# Side chains at the interface of a minibinder and a DUF4258 protein

The target was a DUF4258 domain-containing protein from Rhodospirillales: MRLSVPAARKIIRQAAADTARVSFTLHALRRMRQRKITRRQVMQCLQQGVITEEPAPDRHGNWACRVERLVAGDPTSVAVVIEGDGSLIVITAFAGSDNVPLR

The starting design was a helical minibinder of 78 residues: SLRMAIQRVLDNIWVAVYRGDREGHVRQVALLKRLLREAGRDAEGVEEWFNTLWEIFEEKGEEAGDDYFQEVKRRIMQ

The two are predicted to dock like this:
């Protein structure tokens, strides 16, 4: 059985309303620190963003997808997995606002 | 910008390794090599670095993989 985009969107929104249900990998925390992406930005993306990669099973038995919130002044992309109990693990985050001009 | 594109592809390589997505990993590494060449950078050895990342992740887990990934990323982004 596949997890549909609408079903994943609902699960992610519900889980993101409760910070206890969202955890972050070491990589995600390092990425966020390096790029000055806040947990608030990530949670807003999870709550309000759109799924841009169809949910797919990962090697850990979870549903992997990507949520993006592309608005002026706060573009965020979050790679997340949905665990069997509906909890979320944030794998990484990327923000267009961390764009640094080349010399 | 080209720098932002390189950073996005590096992140996508990590995600592919985390997910166990070999096809995605191969695709993103190929894209990284093209972007590096476009930036006037040497792309030799990049494929080997990210094959090594895959092996470390599988043998030693996420934290060891991320430590290695951060070192490779530092070299690439210099």
């Amino acid at each position: 059985m596949r997890l549909s985009v609408p079903a994943a969107r609902k699960i992610i929104r519900q889980a993101a309303a409760d910070t206890a249900r969202v955890s972050f990998t070491l990589h995600a925390l390092r990425r966020m620190r390096q790029r000055k992406i806040t947990r608030r930005q990530v949670m807003q993306c999870l709550q309000q963003g759109v799924i841009t990669e169809e949910p797919a099973p990962d090697r850990h038995g979870n549903w992997a997808c990507r949520v993006e919130r592309l608005v002026a002044g706060d573009p965020t992309s979050v790679a997340v997995v949905i665990e069997g109990d509906g909890s979320l693990i944030v794998i990484t985050a990327f923000a267009g606002s961390d764009n640094v001009p080349l010399r | 910008s080209l720098r932002m594109a390189i950073q996005r592809v590096l992140d996508n390589i990590w995600v592919a390794v985390y997910r166990g997505d070999r096809e995605g990993h191969v695709r993103q590494v190929a894209l990284l090599k093209r972007l590096l060449r476009e930036a006037g950078r040497d792309a030799e050895g990049v494929e080997e670095w990210f094959n090594t990342l895959w092996e470390i992740f599988e043998e030693k887990g996420e934290e060891a993989g991320d430590d290695y990934f951060q070192e490779v990323k530092r070299r690439i982004m210099q």

The site on the target combined a helix bearing His27, Arg30, Arg31 and Arg35, a strand surface including Ile91, Thr92 and Phe94, and a loop carrying Arg59. The binder approached it mainly with helices 1 and 4. All structures and binding effects described here were computed, and none was measured. Each variant was made from, and compared with, the best design at that point, called the current lead.

## Helix 4 and the target's Arg30

The E62M+D67S variant looked, in the prediction, like a worse binder than the starting design. The binder's Met62 lay against the target's Thr25, as glutamate had, but Ser67 gave up the salt bridge to the target's Arg30. Serine is short and uncharged, a plausible cause of the decline, although the changes were not separated.

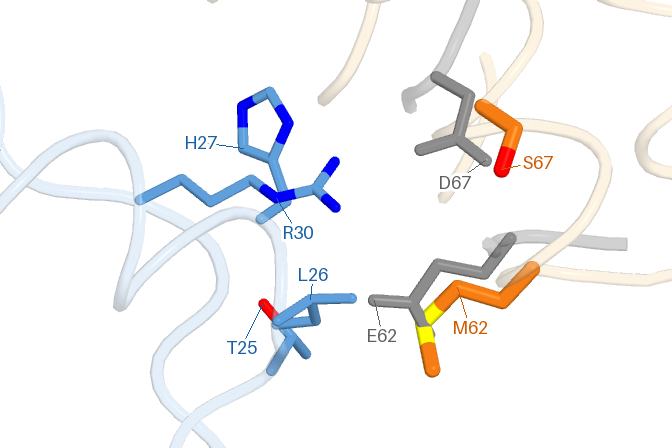
E62M+D67S is shown near the target's Thr25 and Arg30, with old side chains gray, new ones orange and target residues blue. Throughout, dashed lines are the polar contacts of just the one model drawn; a bond that most other predictions lack is treated as absent in the text.

The binder with D66Q was predicted to bind less avidly than the current lead. Its Asp66 had accepted a hydrogen bond from the target's His27 and formed a salt bridge with Arg30. Glutamine hydrogen-bonded to both but carried no charge, suggesting that the carboxylate mattered here.

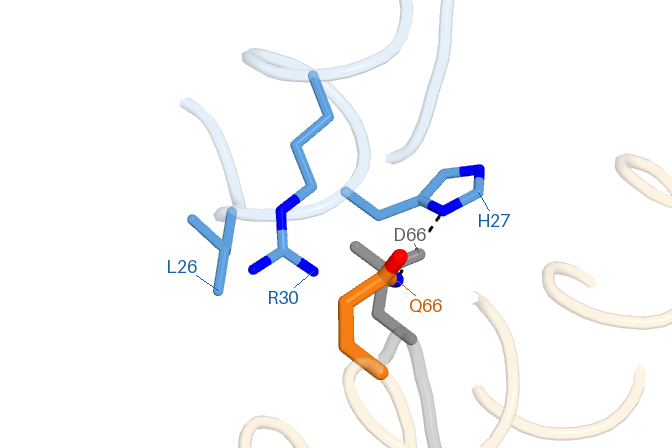
D66Q is shown with the target's Leu26, His27 and Arg30.

## Helix 1 and the edges of the site

There was reason to expect that N12Y made binding weaker. The binder's Asn12 had hydrogen-bonded to the target's Arg66, whereas tyrosine rested against Arg66, Phe94 and Val100. The added surface apparently did not repay the lost polar bond.

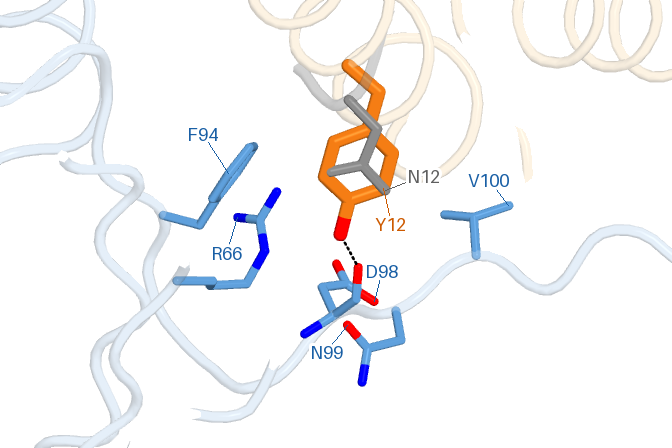
N12Y is shown with the target's Arg66, Phe94 and Val100.

For L2Q, the predicted effect on binding was neutral. Neither leucine nor glutamine at this binder position made lasting contact with the target. A salt bridge from the binder's Arg8 to the target's Glu68 vanished, as in the preceding variants, so it was probably dispensable.

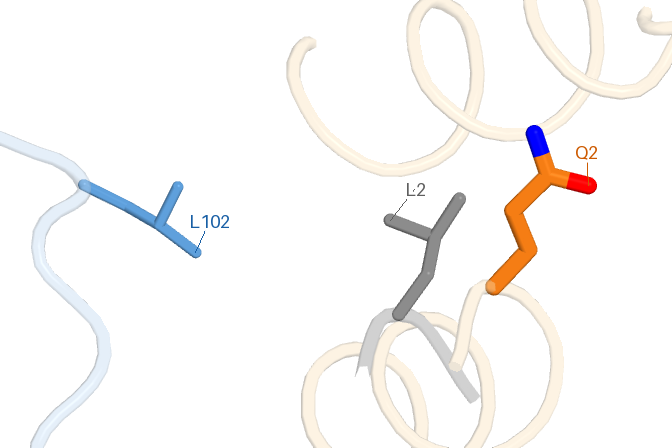
L2Q is shown with the target's Leu102.

The R19W+F57E+E62Q variant looked like a far worse binder in the modelling. No reliable placement on the target emerged, so its contacts could not be read. The binder's Arg19 had paired with the target's Glu53 and lain against Asp58 and Ala64, while its Phe57 and Glu62 had met the target's Arg59 and Thr25. Bulky, neutral tryptophan could not replace that salt bridge, but any of the changes might have contributed.

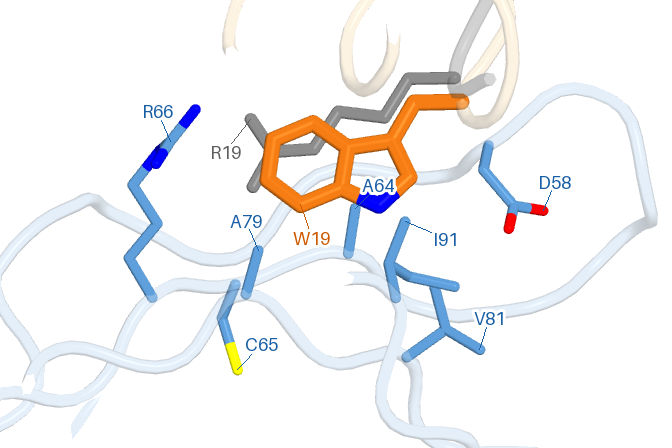
R19W is shown with the target's Asp58, Ala64 and Arg66.

The binder with D67N was expected to bind about as avidly as the current lead, and the change was not kept. Its salt bridge to the target's Arg30 became a hydrogen bond. Unlike serine, asparagine still engaged the arginine, so a polar contact seemed sufficient at binder position 67.

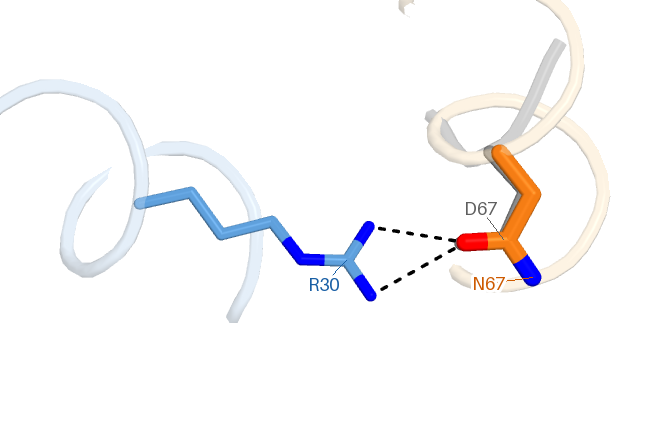
D67N is shown with the target's Arg30.

The calculations gave reason to expect that E58D made binding stronger, and this variant became the current lead. The shorter acid kept the salt bridge to the target's Arg59. The binder's Trp54, Phe57 and Asp11 gained contacts with the target's Arg59, His60 and Phe94, respectively. A small adjustment of fit may have helped, since the charge pairing was unchanged.

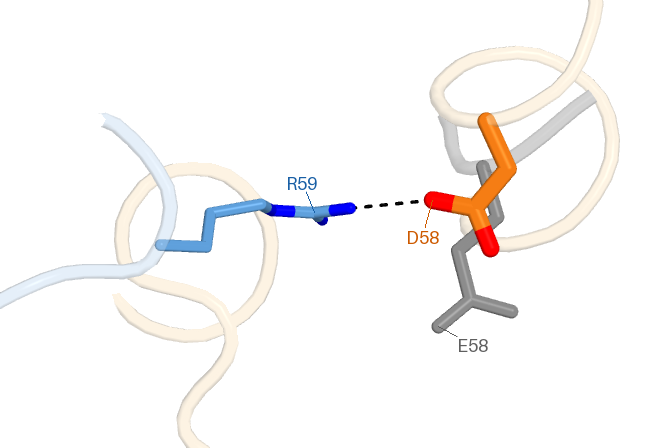
E58D is shown with the target's Arg59.

## Around the target's His27

For D11Y+D66N+F69T, the computed verdict was strongly unfavorable. The model could not settle on a dependable complex. The binder's Asp11, Asp66 and Phe69 had all contacted the target's His27, with Asp11 also bonded to Thr92 and Asp66 to Arg30. Losing both acids and an aromatic ring probably dismantled this cluster, though the share of each change was unknown.

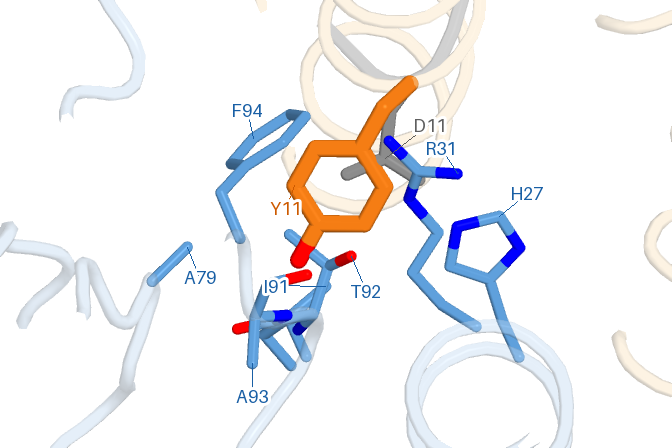
D11Y, laid onto the earlier design's pose, is shown with the target's His27, Arg31 and Thr92.

The I13V+W14Y variant looked like a better binder in the prediction and became the current lead. Binder position 13 had no persistent target contact before or after, and Tyr14 lay against the target's His27 as tryptophan had. The binder's Asp11 gained a salt bridge to the target's Arg31, while its Phe57 lost contact. The smaller ring may have allowed better seating, but neither change was tested alone.

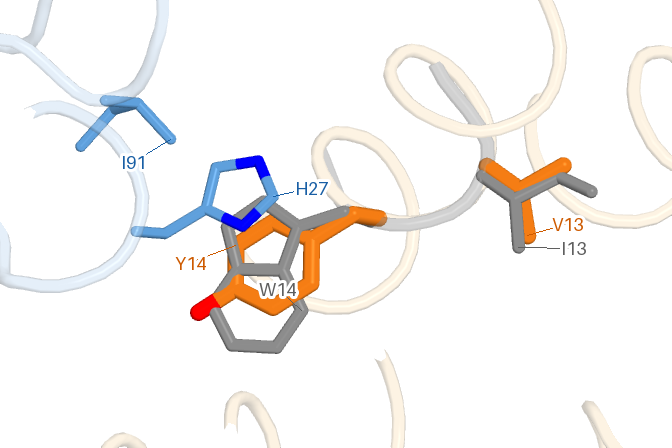
W14Y and I13V are shown with the target's His27 and Ile91.

The binder with R3E+F69K was predicted to bind far less avidly than the current lead. Its position 3 stayed clear of the target. Lys69, however, replaced a ring resting on the target's His27 with a positive charge near Arg31, and the binder's Asp66 lost its hydrogen bond to His27. Repulsion and lost packing were the likely explanation.

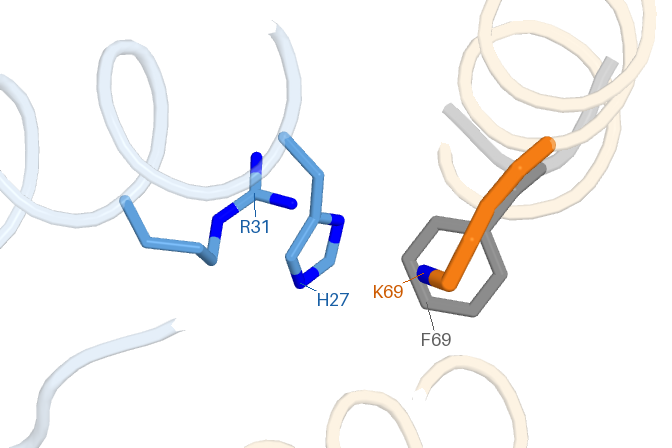
F69K is shown with the target's His27 and Arg31.

## The target's Arg31 and Arg35

There was reason to expect that A5R+Q7D+F69K made binding weaker. The binder's new Arg5 only grazed the target's Leu102. Its Asp7 formed salt bridges with the target's Arg31 and Arg35, where glutamine had merely brushed Arg35. Lys69 hydrogen-bonded to the target's His27 but again sat near Arg31, and Asp66 again lost its bond to His27. The lysine may have outweighed any benefit from the new acid.

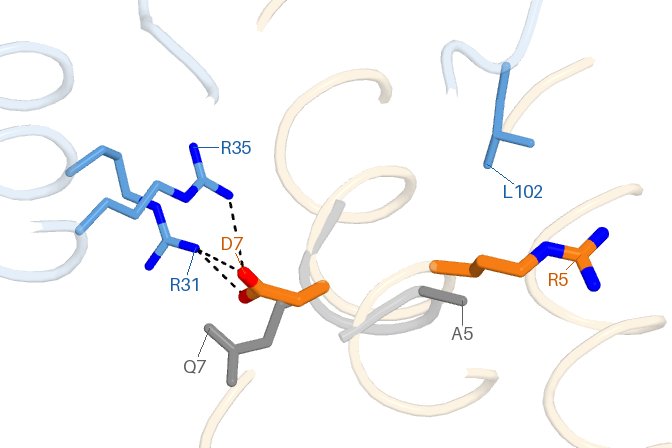
Q7D and A5R are shown with the target's Arg31, Arg35 and Leu102.

For M4S+Q7D+D58E, the predicted effect was favorable, and the variant became the current lead. The binder's Ser4 gave up methionine's contact with the target's Arg35, while Asp7 paired with Arg31 and Arg35, this time with Phe69 intact. The binder's Asp11 also gained a salt bridge to Arg35, and its restored Glu58 still paired with the target's Arg59. Neighboring acids facing neighboring arginines offered a reasonable explanation, although this variant isolated none of its changes.

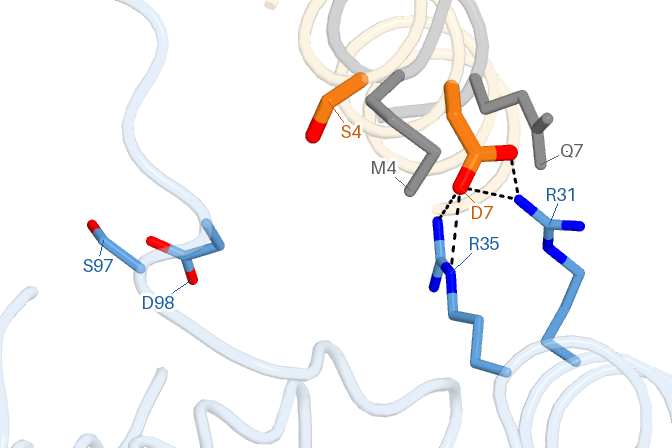
Q7D and M4S are shown with the target's Arg31, Arg35, Ser97 and Asp98.

## The length of helix 1 and its flanks

The R19L+F69N+Q70L variant looked like a much worse binder by computation. The binder's Leu19 kept the backbone hydrogen bond to the target's Arg59 and its contact with Asp58 and Ala64, but lost the salt bridge to Glu53. Asn69 scarcely reached the target's His27, and Leu70 could not form glutamine's hydrogen bond to Gln34. These losses may have acted together.

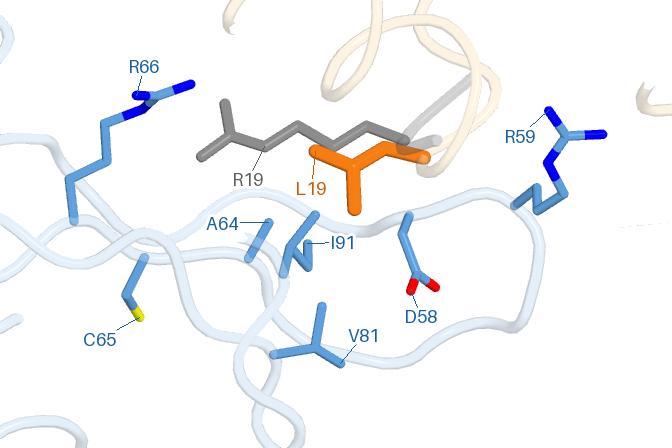
R19L is shown with the target's Asp58, Arg59, Ala64 and Ile91.

The binder with D11G+V17H was expected to bind much less avidly than the current lead. Its Asp11 had hydrogen-bonded to the target's His27 and Thr92 and paired with Arg31 and Arg35. Glycine, which also tends to destabilize helices, retained none of these bonds. The binder's His17 kept valine's backbone bond to the target's Arg59 and added a hydrogen bond, leaving D11G the likelier cause.

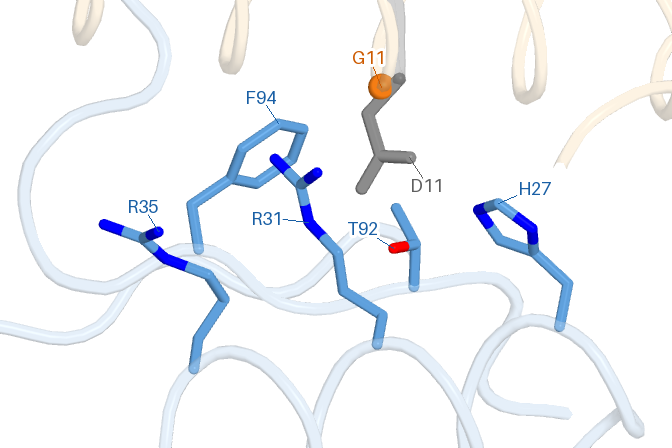
D11G is shown with the target's His27, Arg31, Arg35 and Thr92.

There was reason to expect that R27M+F57S made binding neither stronger nor weaker, and the current lead was retained. Neither original binder side chain was holding the target by this stage. Met27 only skimmed the target's Leu102 and Ser57 made no lasting contact, consistent with peripheral positions.

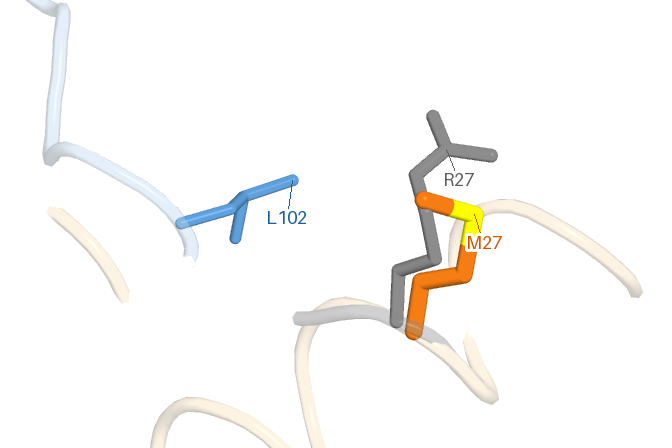
R27M is shown with the target's Leu102.

For Y18N+E58D+D67S, the prediction was strongly unfavorable. The binder's Tyr18 had lain against the target's Thr25, His60 and Ile91; the smaller asparagine kept only the Ile91 contact and the backbone bond to Arg59. The binder's Asp58 still paired with Arg59, but Ser67 again let go of the target's Arg30. Because E58D had been favorable alone, suspicion fell on the other changes.

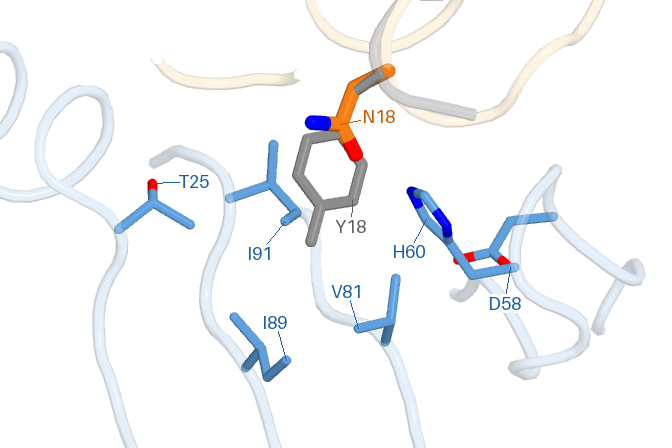
Y18N is shown with the target's Thr25, His60 and Ile91.

The D7S variant looked like a far worse binder in the prediction. The binder's Ser7 lost the salt bridges to the target's Arg31 and Arg35 and the backbone hydrogen bond to Arg35, keeping only a glancing contact. As a single change, it showed the importance of Asp7 in this design and supported the inference that Q7D had helped earlier.

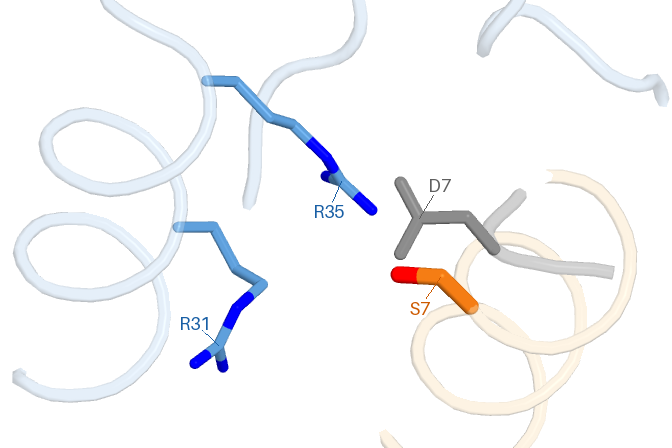
D7S is shown with the target's Arg31 and Arg35.

The binder with L35V+E58R+D67N was predicted to bind about as avidly as the current lead, and it was not carried forward. Its Val35 touched the target's Leu102, where leucine had grazed Val100, and Asn67 again hydrogen-bonded to the target's Arg30. The binder's Arg58 lost the salt bridge to the target's Arg59, suggesting that this pairing was dispensable or its loss was offset.

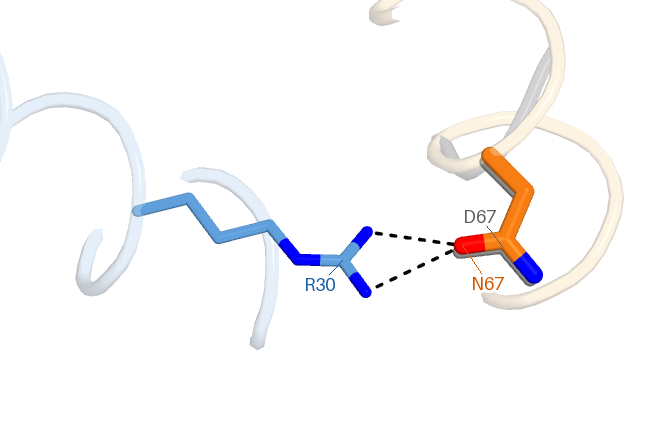
D67N is shown with the target's Arg30.

## The whole interface

The best design overall was the M4S+Q7D+D58E variant, which differed from the start by M4S+Q7D+I13V+W14Y, position 58 having returned to glutamate. It was predicted to bind far better than the starting design, with a confidently modelled interface.

Its sequence was: SLRSAIDRVLDNVYVAVYRGDREGHVRQVALLKRLLREAGRDAEGVEEWFNTLWEIFEEKGEEAGDDYFQEVKRRIMQ

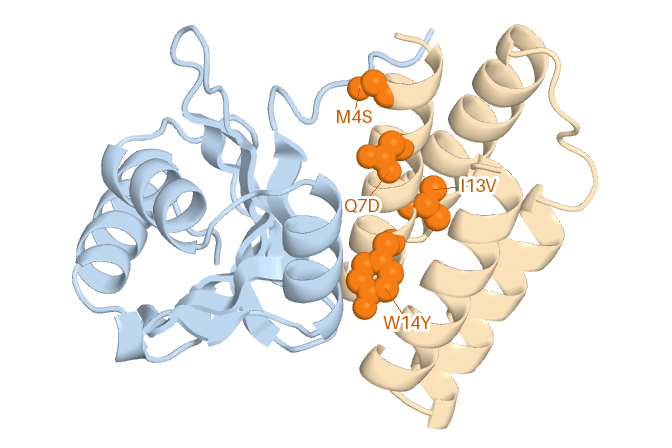
The final complex is shown with the target pale blue, the binder pale orange and the side chains that differ from the start as orange spheres.

The predictions favored acids facing the target's basic helix: binder Asp7 and Asp11 at Arg31 and Arg35, and binder Asp66 at His27 and Arg30. Single changes supported Asp7 and Asp66, and also the small polar Asn12 over tyrosine beside the target's Arg66. On evidence from combined changes, the predictions also favored keeping Asp11, aromatic rings at binder positions 14 and 69 against the target's His27, Tyr18 against its Thr25, His60 and Ile91, and Arg19 paired with its Glu53.

Binder position 67 accepted aspartate or asparagine, and positions 2, 27, 57 and 58 appeared tolerant in the settings tried. The predictions argued against lysine near the target's Arg31, neutralizing the central acids, and trading aromatic contacts for small polar side chains.